# Mutating a nanobody against Vibrio flavodoxin

The target was flavodoxin from Vibrio, with this sequence: MIEIPRLVNEKNKWLSAQVDVEFPTAPSLKGKALYLASTGQSQYREIDWVPDDTHSDQALENCYLVDFHRLTVMFAVLQAEKYKTQADKDVIVEFFTQIMLSPPCQLYLGFDDGTPVAAGIITRNDSELLISDIVILPNQHYSDVDHFARVLIKKAGFSASEKIRCVIESD

The starting nanobody (VHH) had this sequence: DVQLQASGGGSVQAGGSLRLSCVASQNIDSFLLIGWYRQVPGSQRERVALIVDSWKMYAGSVEGRFTISRDNAKNSIYLQMNNLKPEDSAVYYCRALLNRFYWGQGTQVTVSS

Predicted complex (target, then binder):
Amino acid sequence: MIEIPRLVNEKNKWLSAQVDVEFPTAPSLKGKALYLASTGQSQYREIDWVPDDTHSDQALENCYLVDFHRLTVMFAVLQAEKYKTQADKDVIVEFFTQIMLSPPCQLYLGFDDGTPVAAGIITRNDSELLISDIVILPNQHYSDVDHFARVLIKKAGFSASEKIRCVIESD
Amino acid sequence: DVQLQASGGGSVQAGGSLRLSCVASQNIDSFLLIGWYRQVPGSQRERVALIVDSWKMYAGSVEGRFTISRDNAKNSIYLQMNNLKPEDSAVYYCRALLNRFYWGQGTQVTVSS
Repeated sequence: MIEIPRLVNEKNKWLSAQVDVEFPTAPSLKGKALYLASTGQSQYREIDWVPDDTHSDQALENCYLVDFHRLTVMFAVLQAEKYKTQADKDVIVEFFTQIMLSPPCQLYLGFDDGTPVAAGIITRNDSELLISDIVILPNQHYSDVDHFARVLIKKAGFSASEKIRCVIESD
Repeated sequence: DVQLQASGGGSVQAGGSLRLSCVASQNIDSFLLIGWYRQVPGSQRERVALIVDSWKMYAGSVEGRFTISRDNAKNSIYLQMNNLKPEDSAVYYCRALLNRFYWGQGTQVTVSS
């Protein structure tokens, strides 16, 4: 499927706005540019989701909303693992640590035995759900992008009566 | 500005141990990320270990042998290096994130076979 979800632009605008401030740091601006260049090569596909298609209680129980700044730092470090050089990792960390937690995007972390091993972003409106920016390190709970995305869809908490178009971003 | 002073490097035989220390010029309670990095001449700096809150992450090559820790009361960050190998020879740097990244001065570690 080659249709680009409207929410991709909304998510990227939301992230870009985090450094659209009076006194941004130079590394945070470099991180934004690097991130946006990398996300231009992402692929998107629609996924059929039904209630109870994910049954791992531990996967769900170990997945947490990022709701304060120190968790945002963990999220940023995981996002930086997508990048090869330390210089690139540094600017990505600086960029993501500028995030002020707010709608329409929610950051999530998946843990394995207290260690953050998975990260992703949920972006939603009344009719669509975008799961994006998935990072997974070797772990016991989250097997691949599809598995973690389904955990996040369940965390989004929409009812069975809602017709929500679910889209997953992948590299 | 944050100043970081690393020490504890030196020469040791393979299989030996060293403990690196990094003293900050200010209270480290507010540091968001603390880490140790190393550089071999002609190579890029690489991450060895980091702490975010209680979460610790290690490079695969040092896991099980190195331990990062912090002592907020002493404004100090440590790297305990056990079972050292010649491949661990490098200049080691401490690093912190507050409002931006700050680097410490390097300390040389040399492991002879």

All structures and changes in binding described here were computed predictions, not laboratory measurements.

## The CDR1 and CDR2 loops

The first trial, D53E, lengthened an acidic side chain in the nanobody's CDR2 by one methylene (numbering is sequential along each chain, not by an antibody scheme). The starting nanobody could not be placed reliably on the target, so Asp53 had no assignable partners. The variant was predicted to roughly preserve affinity. Its placement was uncertain too, and the starting design remained the parent sequence, the one on which the next mutation was made.

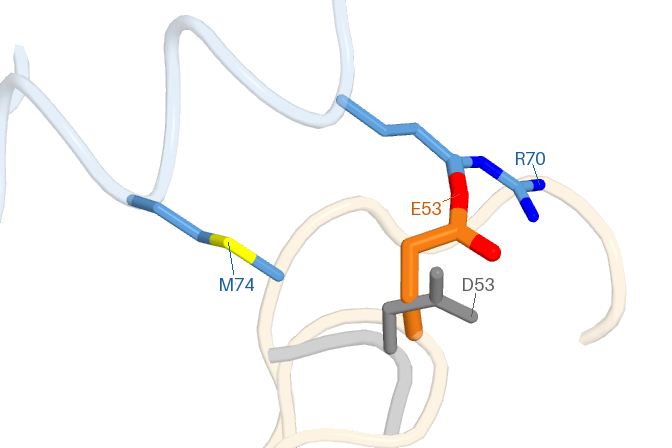
D53E is shown with target Arg70 and Met74, with the old side chain in gray, the new one in orange and the target's residues in blue. The close-ups each come from a single predicted structure, whose polar contacts are dashed; the text follows the consensus of the predictions, so the two can differ.

W55F exchanged the indole of the binder's Trp55, whose partners were likewise unknown, for a smaller phenyl ring. According to the structural model, this decreased binding. No dependable pose emerged to show whether the lost surface or the lost ring NH mattered, and the mutation was dropped.

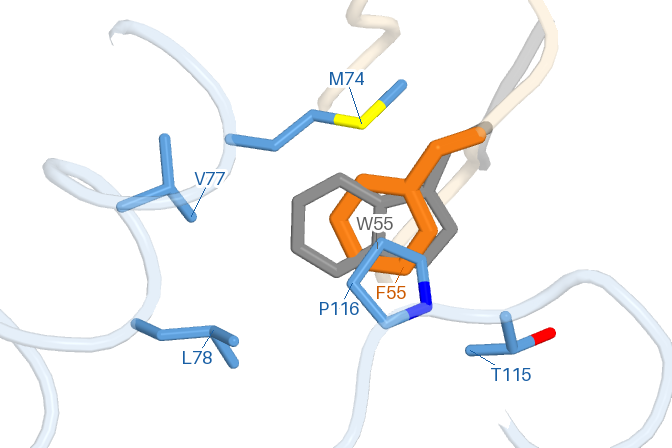
W55F is shown with target Met74, Val77, Leu78, Thr115 and Pro116.

In CDR1, D29F put a hydrophobic ring in place of an aspartate with no defined contacts. In the prediction it appeared detrimental to binding. The phenylalanine could not be located on the target either, leaving the cause open, and the parent sequence kept Asp29.

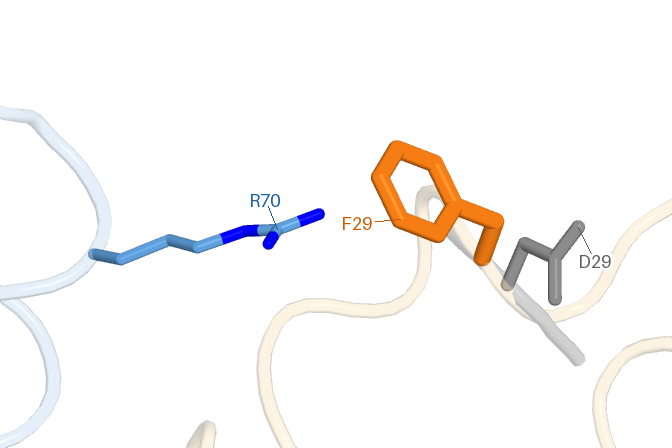
D29F is shown with target Arg70.

W55Y offered the binder's unplaced Trp55 a different substitute, one that retained both an aromatic ring and a hydrogen-bond donor. With this mutation, the complex was predicted to form less readily. The pose stayed unresolved, but those two features alone apparently did not replace tryptophan, which was retained.

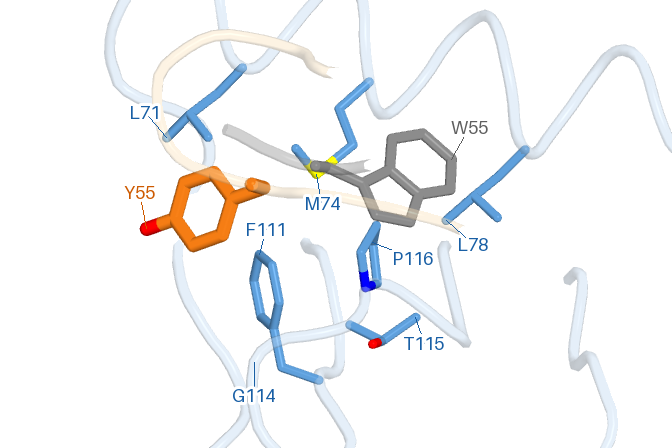
W55Y is shown with target residues including Leu71, Met74, Leu78, Phe111 and Pro116.

F31Q turned an aromatic CDR1 residue, again without established partners, into a flexible amide. The variant was classed as lowering predicted affinity and was set aside. There were no trustworthy contacts to explain why.

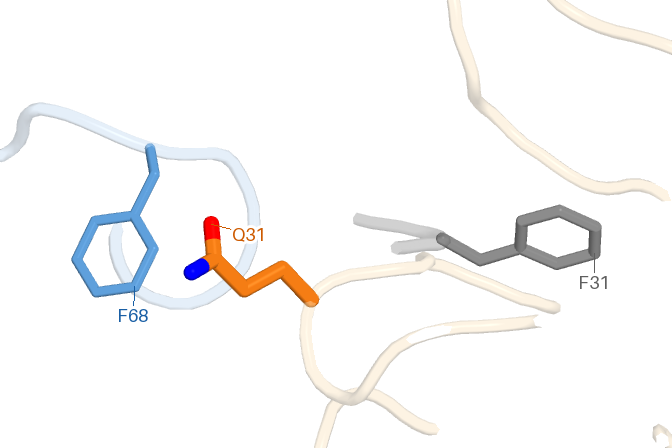
F31Q is shown with target Phe68, with the old binder superimposed on the new pose.

At the start of CDR2, L50F replaced a leucine of uncertain contacts with a larger, more rigid hydrophobe. The model indicated decreased binding, so the leucine stayed. The ring may have been too bulky for the position, although no reliable geometry supported that inference.

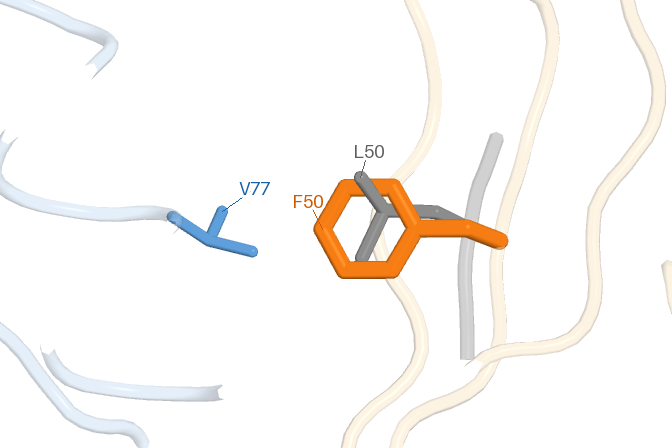
L50F is shown with target Val77.

L33N swapped a CDR1 leucine, whose relation to the target was undetermined, for a polar residue of similar size. It appeared harmful to modelled binding and was not kept. Loss of hydrophobic packing within the nanobody was one possibility, but the complex was too uncertain to tell.

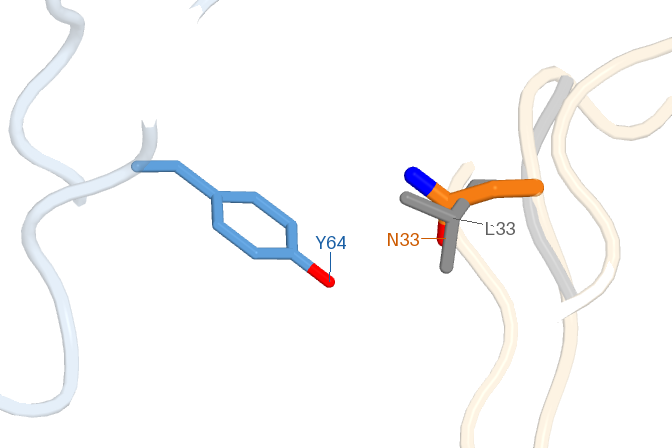
L33N is shown with target Tyr64, with the old binder laid onto the new pose.

## Around Trp55 and Met57 of the nanobody

I34V/M57K trimmed a methyl group in CDR1 and introduced a positive charge in CDR2, at two positions with no assigned target partners. The complex was predicted to form less readily, and both mutations were discarded. The variant had no settled pose, and since neither mutation was tried alone, neither could be singled out.

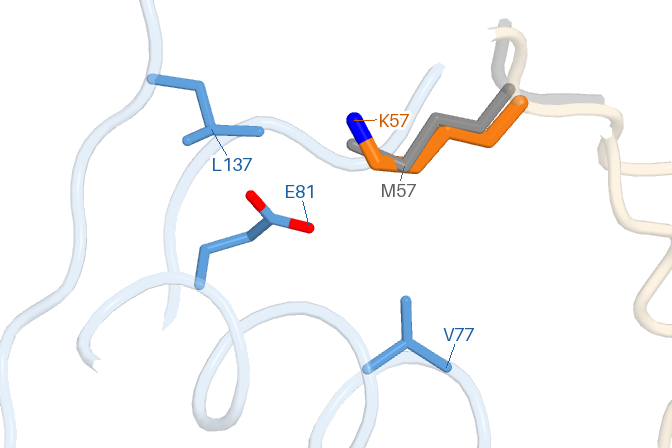
The M57K mutation of this pair is shown with target Val77, Glu81 and Leu137.

W55R replaced the binder's Trp55, still without a defined site, with a long, positively charged side chain. This variant was computed to lower affinity and was dropped. Its contacts were unresolved, but a large side chain with a flat end did not seem sufficient here.

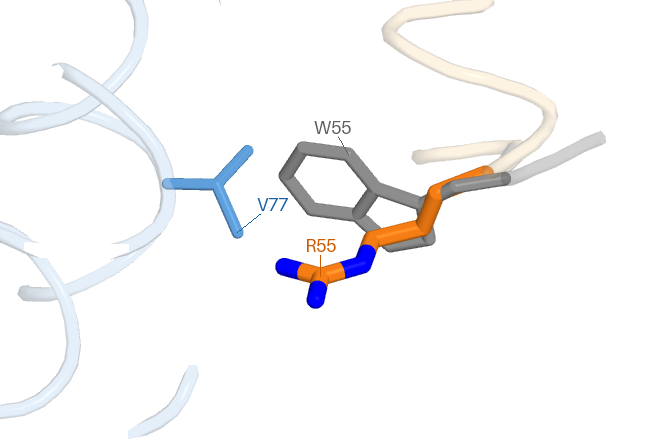
W55R is shown with target Val77, with the old binder superimposed on the new pose.

M57F kept binder position 57 hydrophobic while trading a flexible methionine of unknown contacts for a ring. According to the model, binding decreased, and the methionine was retained. No credible pose accounted for the loss, though it suggested that hydrophobicity alone was not enough.

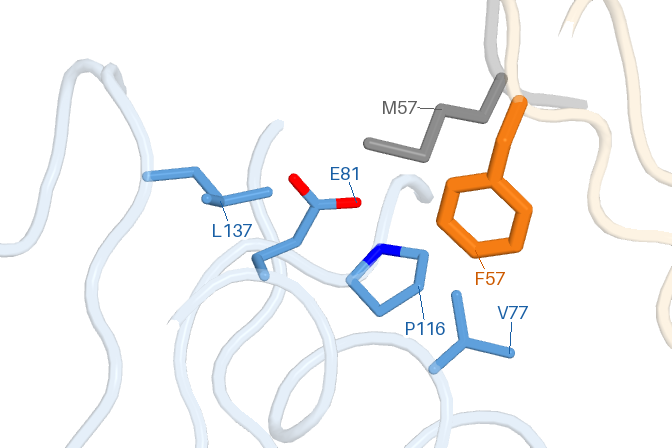
M57F is shown with target Val77, Glu81, Pro116 and Leu137.

W55Q removed the ring system of the same unplaced tryptophan and left a neutral amide. It appeared detrimental to predicted binding and was not carried forward. The nanobody again lacked a clear position, but all four single substitutions were consistent with a preference for the broad indole surface.

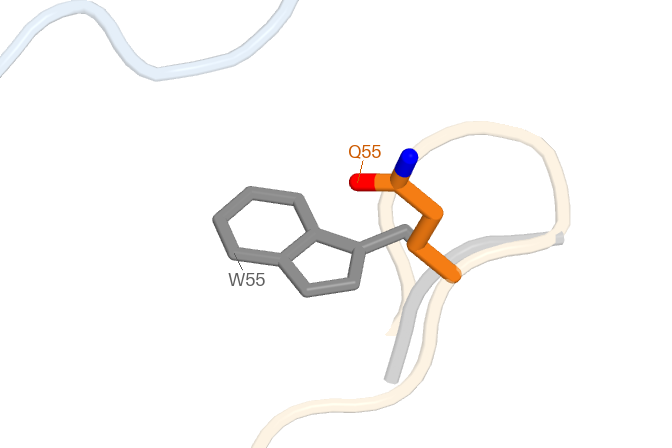
W55Q is shown with the old binder laid onto the new pose and no target residue near enough to draw.

W55F/M57R combined the smaller ring at binder position 55 with a positive charge at 57, where neither original residue had firm contacts. In the model the complex formed less readily, so the parent sequence stood. The pose offered no explanation, and because W55F had been unfavorable alone, the arginine's own effect remained unclear.

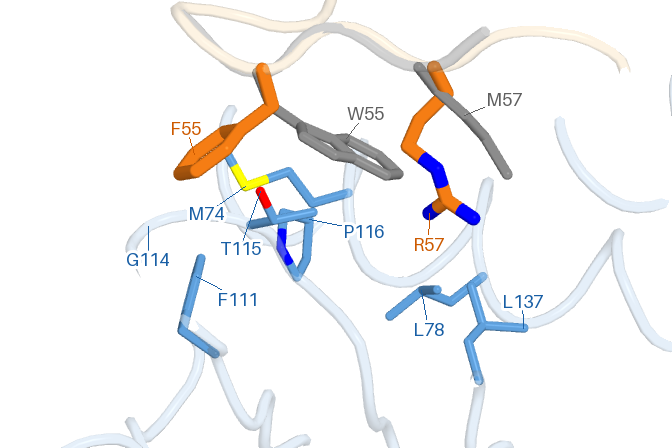
W55F/M57R is shown with target residues including Met74, Leu78, Phe111, Pro116 and Leu137.

## CDR1 and the base of CDR2

D29Y/L50I replaced the binder's Asp29 with tyrosine and its Leu50 with the β-branched isomer. Neither old residue had identifiable partners. The variant was predicted to enhance affinity and became the parent sequence.

The nanobody now had an interpretable pose, in which its Ile50 rested against target Val77 while its Tyr29 made no consistent contact with the target. Isoleucine may have fitted that small aliphatic surface better than leucine or the bulkier phenylalanine. Tyrosine could have acted through the conformation of CDR1, although D29F had suggested that simply exchanging the charge for a ring did not help. Neither mutation was tested separately, so the gain belonged to the pair.

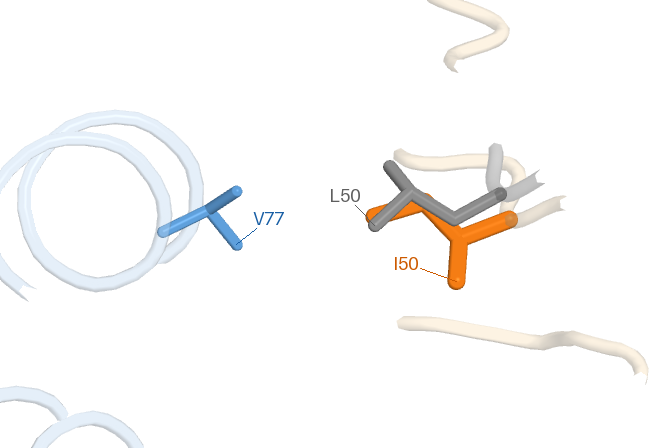
The L50I mutation of this pair is shown with target Val77.

L32D put a carboxylate in place of the binder's Leu32, which lay against His69 and Val73 on a helical part of the target. According to the structural model, it greatly increased binding, and it joined the parent sequence.

The new Asp32 kept the packing against both target residues and added a hydrogen bond to His69. Elsewhere, Phe101 in CDR3 came into contact with target Asp90. Aspartate branches at the same carbon as leucine, so it could plausibly occupy much the same space while offering an acceptor to the imidazole. Such a directional bond may have helped fix the orientation of the whole nanobody, which would fit the new contact in another loop.

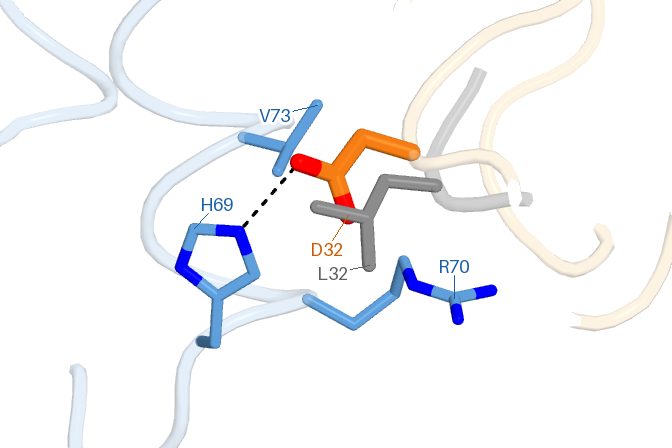
L32D is shown with target His69, Arg70 and Val73.

Next door, F31H substituted a smaller, polar ring for the binder's Phe31, which only grazed target Arg70. The mutation appeared severely detrimental to predicted binding and was rejected.

The variant could no longer be placed with confidence, and so slight a contact did not explain so large a loss. Glutamine had also been unfavorable here in the starting design. Both results suggested that the hydrophobic phenyl ring supported the shape of CDR1, perhaps helping to position its neighbors.

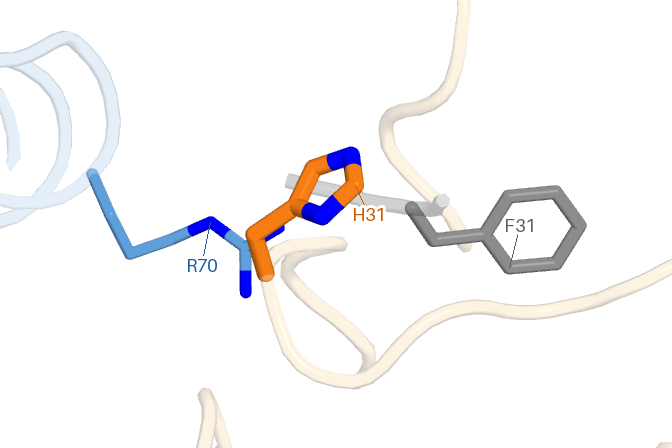
F31H is shown with target Arg70, with the variant superimposed on the earlier design's pose.

## CDR3

R100T shortened the binder's Arg100, which made only marginal contact with target Glu94, to a small hydroxyl-bearing residue. Upon this mutation, the complex was predicted to form more readily, and the variant became the parent sequence.

Thr100 made a hydrogen bond to target Glu94, and in CDR1 the binder's Tyr29 gained a backbone hydrogen bond with target Arg70. An arginine near a glutamate might have looked ideal, but this one had formed no salt bridge. Threonine probably presented a donor at a more suitable distance, with less flexibility to lose on binding. The distant new bond suggested that a small adjustment across the interface also contributed.

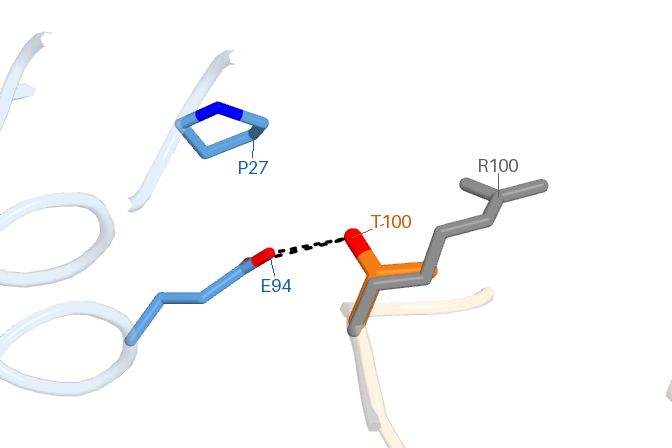
R100T is shown with target Pro27 and Glu94.

## The interface as a whole

The best design carried D29Y/L32D/L50I/R100T and had this sequence: DVQLQASGGGSVQAGGSLRLSCVASQNIYSFDLIGWYRQVPGSQRERVAIIVDSWKMYAGSVEGRFTISRDNAKNSIYLQMNNLKPEDSAVYYCRALLNTFYWGQGTQVTVSS

It was predicted to bind far better than the starting nanobody, with a confidently modelled interface on a largely helical surface of flavodoxin.

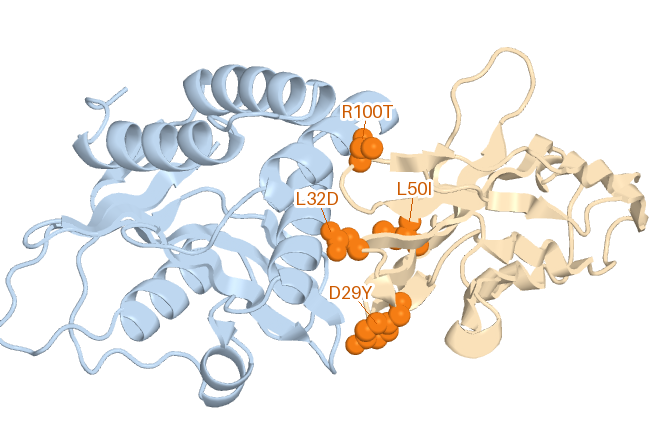
The final complex is shown with the target in pale blue, the binder in pale orange and the side chains that differ from the start as orange spheres.

In this model, CDR2 covered a hydrophobic patch. Its Trp55 lay across target Met74, Val77, Leu78 and Pro116, a broad footprint that may explain in hindsight why every replacement fared worse. The binder's Val52 met target Val73, its Asp53 leaned on target Arg70, and its Met57 touched target Glu81. The earlier contact between binder Ile50 and target Val77 was not among those identified in the final complex.

CDR3 engaged a more acidic stretch. Alongside the Thr100 hydrogen bond, its Arg95 formed a salt bridge with target Asp90, and its Phe101 sat against target Asp90 and Val93. From the framework, Tyr37 contacted target Gln86, and Arg47 paired with target Glu81, though close to the like charge of target Lys89. Binder positions 37, 47, 52, 95 and 101 were never mutated, so their importance rested on the modelled structure alone.

For this target, the predictions favored a binder with tryptophan at 55 over the hydrophobic patch, a short hydrogen-bond acceptor such as aspartate at 32 facing target His69, and a compact donor such as threonine at 100 facing target Glu94. They also favored tyrosine at 29 together with isoleucine at 50, and retaining the binder's Phe31, Leu33 and Met57, while either acidic residue served about equally at 53 in the starting design. They argued against smaller rings or polar side chains at 55, polar replacements at 31 and 33, and phenylalanine at 29, 50 or 57. A positive charge at 57 was also disfavored, although it was only tried alongside other mutations.